# Editing a minibinder against a Hyphomicrobium DUF3572 protein

A phenylalanine sat on one helix of the binding site, an aromatic ring in a hydrophobic patch bordered by acidic side chains. It belonged to the target, a DUF3572 domain-containing protein from an unclassified Hyphomicrobium.

Target sequence: MCALKADRPKGLTREAAETIAIQAIGFLAEDPNRIGRFMALTGLEPDTLFAGAETAPVQVAVLDYLLSDESLLMVFSGHAALDPPAISAARALLDGAGHGGHD

Starting minibinder, 92 residues: HMSPGEMKDYRRKKLLLRVFAPIADMLESVAKENGEEPDAPELMALAVEIKGLIAEGDVENVPRIAELLGQALKAHFRVMKSHAERVAANGN

Initially, the binder's first helix lay along the target from Glu15 to Pro32 and reached across to Phe50 and Glu54. Its third helix covered target Met39, Pro46 and Phe50. Every binding verdict here was computed from predicted structures, with nothing measured. Each mutant was built on the best design so far, called the current lead.

Mutant 1. Y10W enlarged a first-helix aromatic residue that had no stable contact with the target. The edit made predicted binding no different. Trp10 only grazed target Thr19, probably burying too little surface to matter, and was not kept.

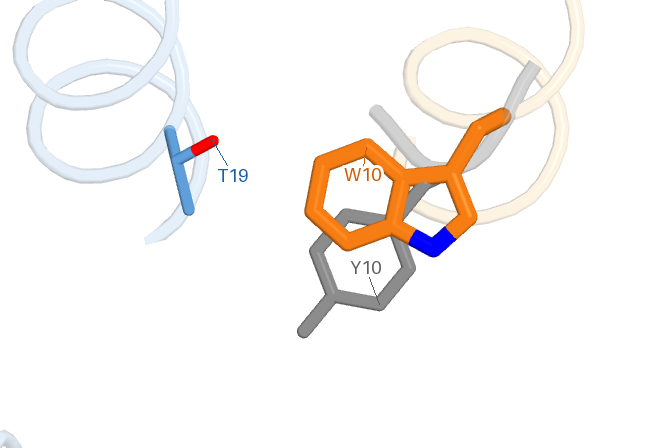
Y10W beside target Thr19, with the old side chain in gray, the new one in orange and the target in blue. In every panel, a dashed line is a polar contact in that particular model; the discussion ignores those that don't recur across predictions.

Mutant 2. P41E changed a second-helix proline that made no lasting target contact, and A66W replaced a third-helix alanine resting on target Phe50. The pair was a large gain for predicted binding and became the current lead. Trp66 lay against target Phe50, Ala53 and Glu54 and hydrogen-bonded to that glutamate, while Glu41 stayed out of the interface. The binder also shifted, bringing its Lys8, Arg12 and Leu15 onto target Glu15, Ile22 and Thr19, respectively, and parting its Arg11 from target Glu18. Tryptophan's broad ring and hydrogen-bond donor offered a plausible explanation, though neither edit was tested alone.

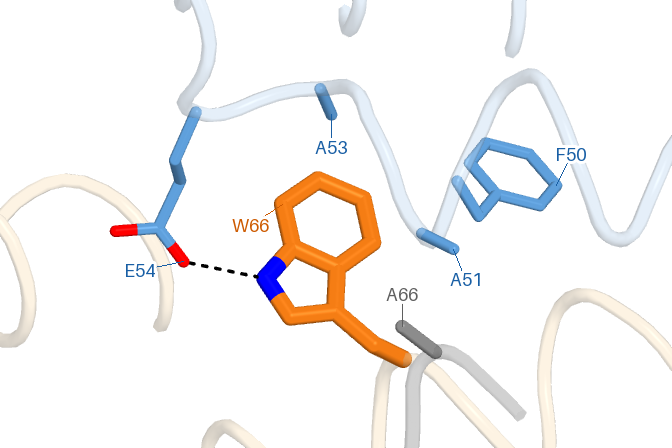
A66W with target Phe50, Ala51, Ala53 and Glu54.

Mutant 3. G35P put a rigid proline in place of a flexible loop glycine that did not engage the target. Checked in silico, it looked like a wash. Pro35 also stayed clear of the target, and the loop apparently tolerated either residue. The glycine was retained.

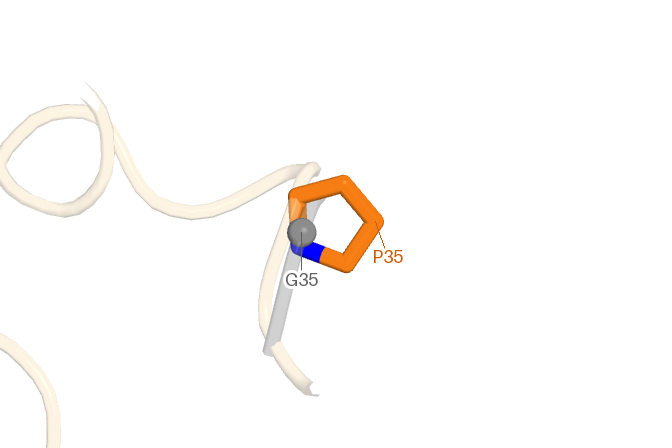
G35P, with no target residue near enough to draw.

Mutant 4. L69W enlarged a third-helix leucine that leaned on target Phe50. My read of the prediction: probably a large loss in affinity. The mutant could not be placed reliably on the target, so its contacts were unknown. Tryptophan may have been too bulky for a space that leucine already filled.

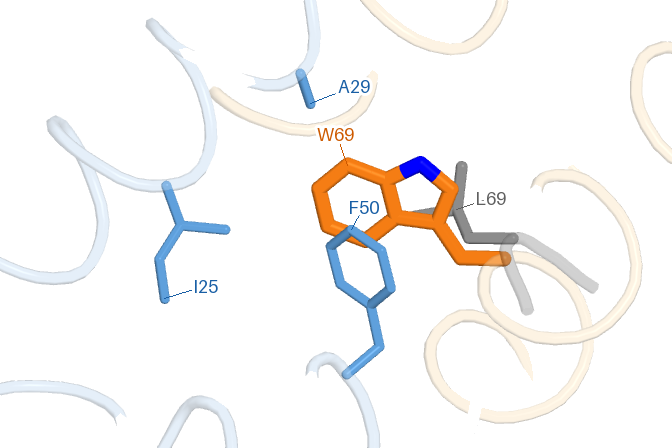
L69W with target Ile25, Ala29 and Phe50.

Mutant 5. K14N and E36D shortened a first-helix lysine and a loop glutamate, neither in regular contact with the target in the current lead. Together they made modelled binding weaker. Neither replacement engaged the target, so the contacts did not explain the loss.

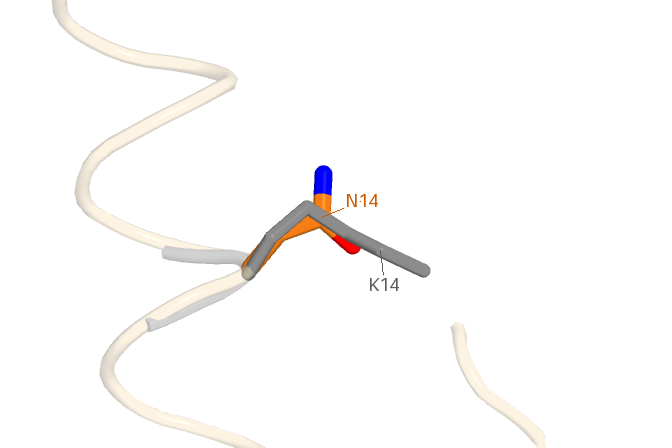
K14N, with no target residue close enough to show.

Mutant 6. R11N replaced an arginine salt-bridged to target Glu15, and V19A trimmed a valine that brushed target Ile22 and Gly26. The combination was a large loss for predicted binding. No dependable bound arrangement emerged. Losing the charge pair, losing hydrophobic bulk or placing asparagine in a helix could each have contributed.

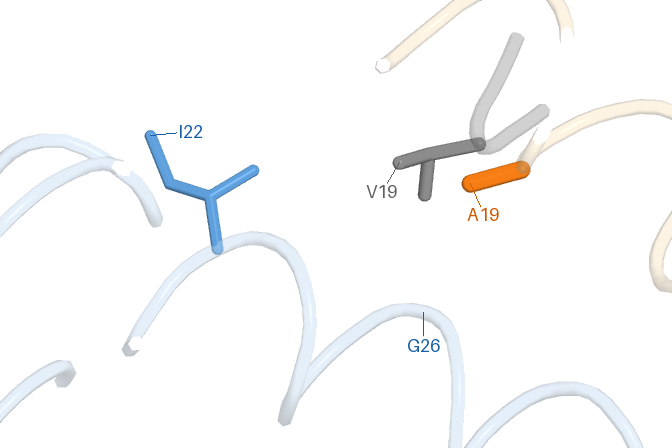
V19A with target Ile22 and Gly26.

Mutant 7. K8T changed a lysine lying against target Glu15, and L15Y changed a leucine touching target Thr19 and Ile22. Checked in silico, this looked like a major downgrade. Thr8 still met Glu15, but Tyr15 sat on target Thr19 and Gln23, and binder Arg12 also left Ile22. Poorer coverage of that hydrophobic residue may have hurt, as may the loss of a positive charge near Glu15.

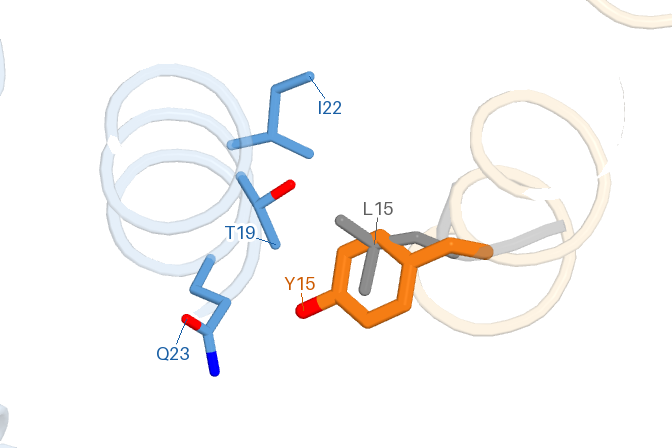
L15Y with target Thr19, Ile22 and Gln23.

Mutant 8. R12H replaced an arginine that lay across target Ile22 and formed a salt bridge with target Glu54. My read here was a probable loss in predicted affinity. His12 hydrogen-bonded to Glu54 but gave up both the salt bridge and the packing. Shorter and mostly uncharged, histidine seemed unable to match arginine's reach and positive tip.

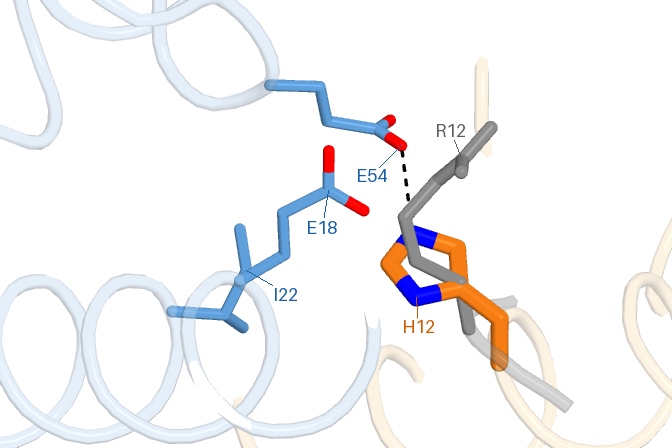
R12H with target Glu18, Ile22 and Glu54.

Mutant 9. P22V and I23L altered neighbors on the first helix, where the proline touched target Glu30 and the isoleucine touched Ala29 and Glu30. The edits made computed binding much weaker. The binder's placement became uncertain, leaving no contacts to interpret. Removing proline might have reshaped the helix, or leucine might have fitted poorly, but this mutant could not separate the two.

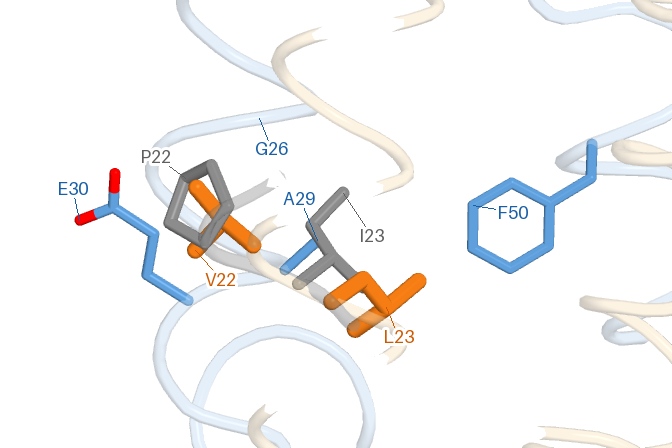
P22V and I23L with target Gly26, Ala29, Glu30 and Phe50.

Mutant 10. R12D reversed the charge of the arginine on target Ile22 and Glu54, while I23V shortened the isoleucine on target Ala29 and Glu30. This was a heavy loss for modelled binding. Asp12 placed a negative charge near Glu54, and Val23 met target Gly26 and Ala29. Binder Arg11 switched from target Glu15 to Glu18 and Glu54, and binder Lys8 also left Glu15. Charge repulsion was a likely contributor, although the valine may have shared the blame.

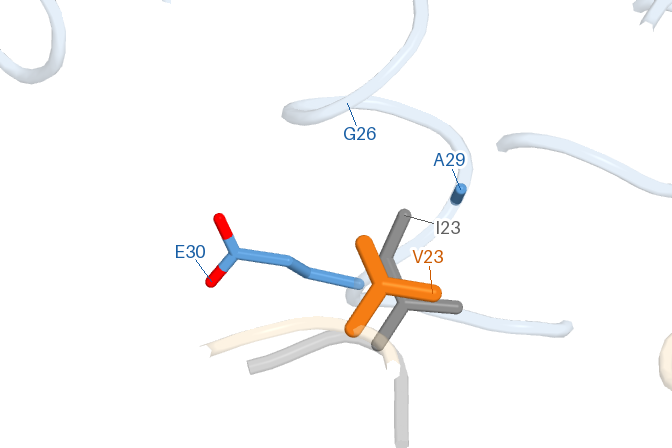
I23V with target Gly26, Ala29 and Glu30.

Mutant 11. H76M replaced a third-helix histidine that rested on target Pro32. Checked in silico, it looked like an upgrade, and it became the current lead. Met76 kept that contact, binder Met80 joined it on Pro32, and binder Phe77 reached target Ile35. The flexible, nonpolar methionine probably let this end of the helix settle more snugly on a hydrophobic surface.

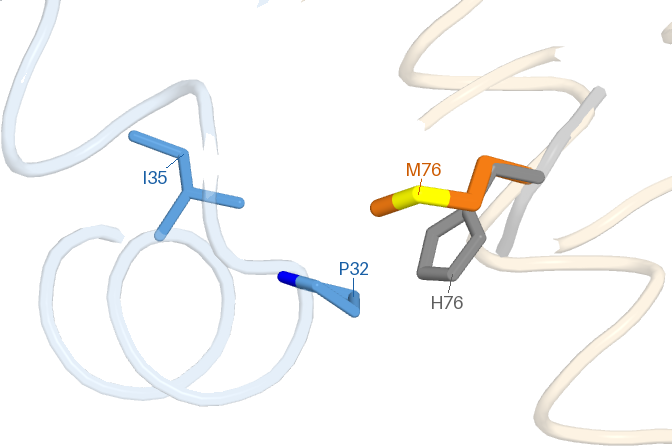
H76M with target Pro32 and Ile35.

Mutant 12. L69K swapped the leucine on target Phe50 for lysine. My read of the model: probably a steep loss in affinity. No trustworthy complex was predicted. Burying a charge is usually costly, and together with L69W, this suggested that the position needed a nonpolar side chain of moderate size.

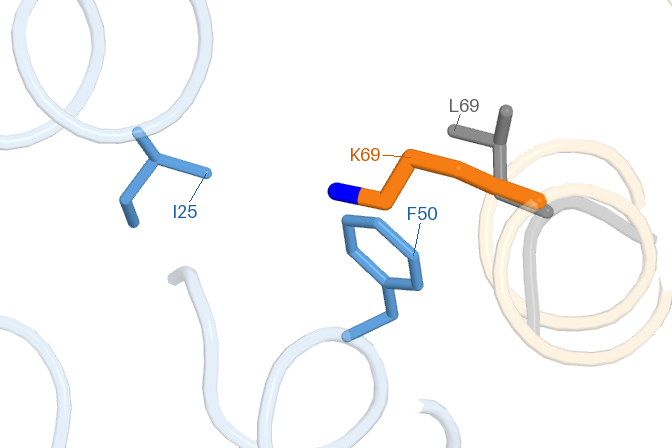
L69K laid onto the earlier design's pose, with target Ile25 and Phe50.

Mutant 13. I23L, now alone, moved the branch point of the side chain touching target Ala29 and Glu30. It made predicted binding much weaker. Leu23 kept Ala29 but traded Glu30 for target Phe50. Elsewhere, binder Lys13 paired with target Glu54, while binder Asp9 came unfavorably close to the same glutamate. Since leucine and isoleucine are isomers, shape was the likely cause, and this edit could have accounted for the loss in mutant 9.

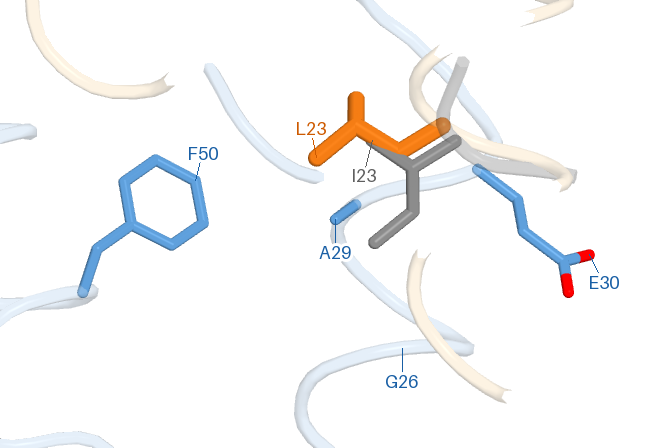
I23L with target Gly26, Ala29, Glu30 and Phe50.

Mutant 14. L16I changed a leucine against target Ile22 and Glu54, and M80E put an acid in place of the methionine on target Pro32. The pair was binding-neutral in the prediction and was not kept. Ile16 held the same partners, while Glu80 only skimmed Pro32. Binder Lys13 gained a salt bridge to Glu54 as Arg11 lost its own to target Glu15, and binder Val19 replaced Leu15 on Ile22. These exchanges may have roughly cancelled.

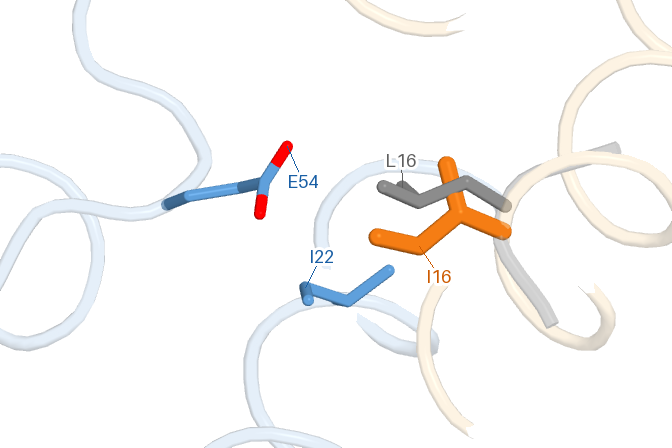
L16I with target Ile22 and Glu54.

Mutant 15. L16I came next by itself, again replacing the leucine on target Ile22 and Glu54. Checked in silico, it looked like a wash, and the current lead stood. Ile16 preserved those contacts, the same salt bridges were exchanged, and binder Leu15 left Ile22. This position seemed much less sensitive to branching than position 23, and the comparison implied that M80E had mattered little.

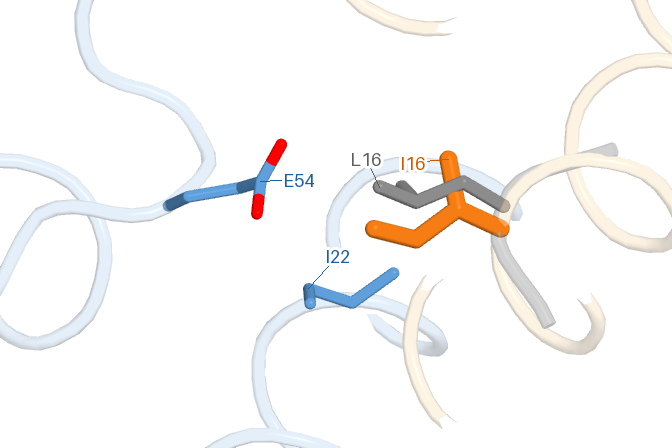
L16I beside target Ile22 and Glu54.

Mutant 16. R11Q neutralized the arginine paired with target Glu15, and L15K put a charge in place of the leucine on target Thr19 and Ile22. My read: probably no real difference in predicted affinity. Gln11 had no lasting target contact, and Lys15 only brushed Thr19. Binder Val19 and Trp66 moved onto Ile22 as Arg12 left it, perhaps compensating for the lost packing. Neither edit was kept.

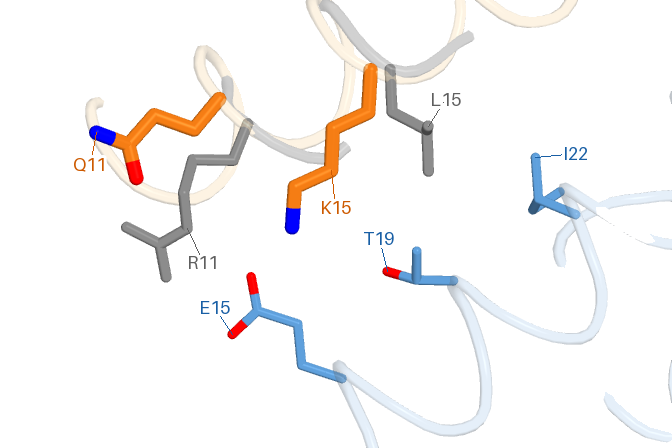
R11Q and L15K with target Glu15, Thr19 and Ile22.

The best design overall was mutant 11, carrying P41E, A66W and H76M. It was predicted to bind far better than the start, with a confidently modelled interface.

Final sequence: HMSPGEMKDYRRKKLLLRVFAPIADMLESVAKENGEEPDAEELMALAVEIKGLIAEGDVENVPRIWELLGQALKAMFRVMKSHAERVAANGN

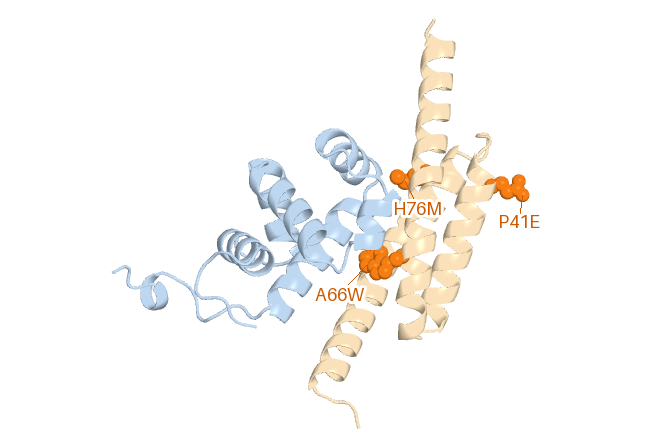
The final complex, with the target in pale blue, the binder in pale orange and the side chains that differ from the start as orange spheres.

The predictions favored a hydrophobic face on the binder's third helix. Trp66, Leu69 and Leu73 gathered around target Phe50, Phe77 covered target Ile35 and Met39, and Met76 suited target Pro32 better than histidine did. At the edge, binder Lys74 paired with target Asp47, though positions 73, 74 and 77 were never varied. On the first helix, the models preferred a long, positive side chain at 12, facing target Glu18 and Glu54, and isoleucine at 23, against target Ala29 and Glu30.

Binder positions 10, 16, 35 and 80 tolerated the edits tried, while results at 11 and 15 depended on the combination. The predictions argued against extra bulk or charge at 69, leucine at 23, and histidine or, less certainly, an acid at 12.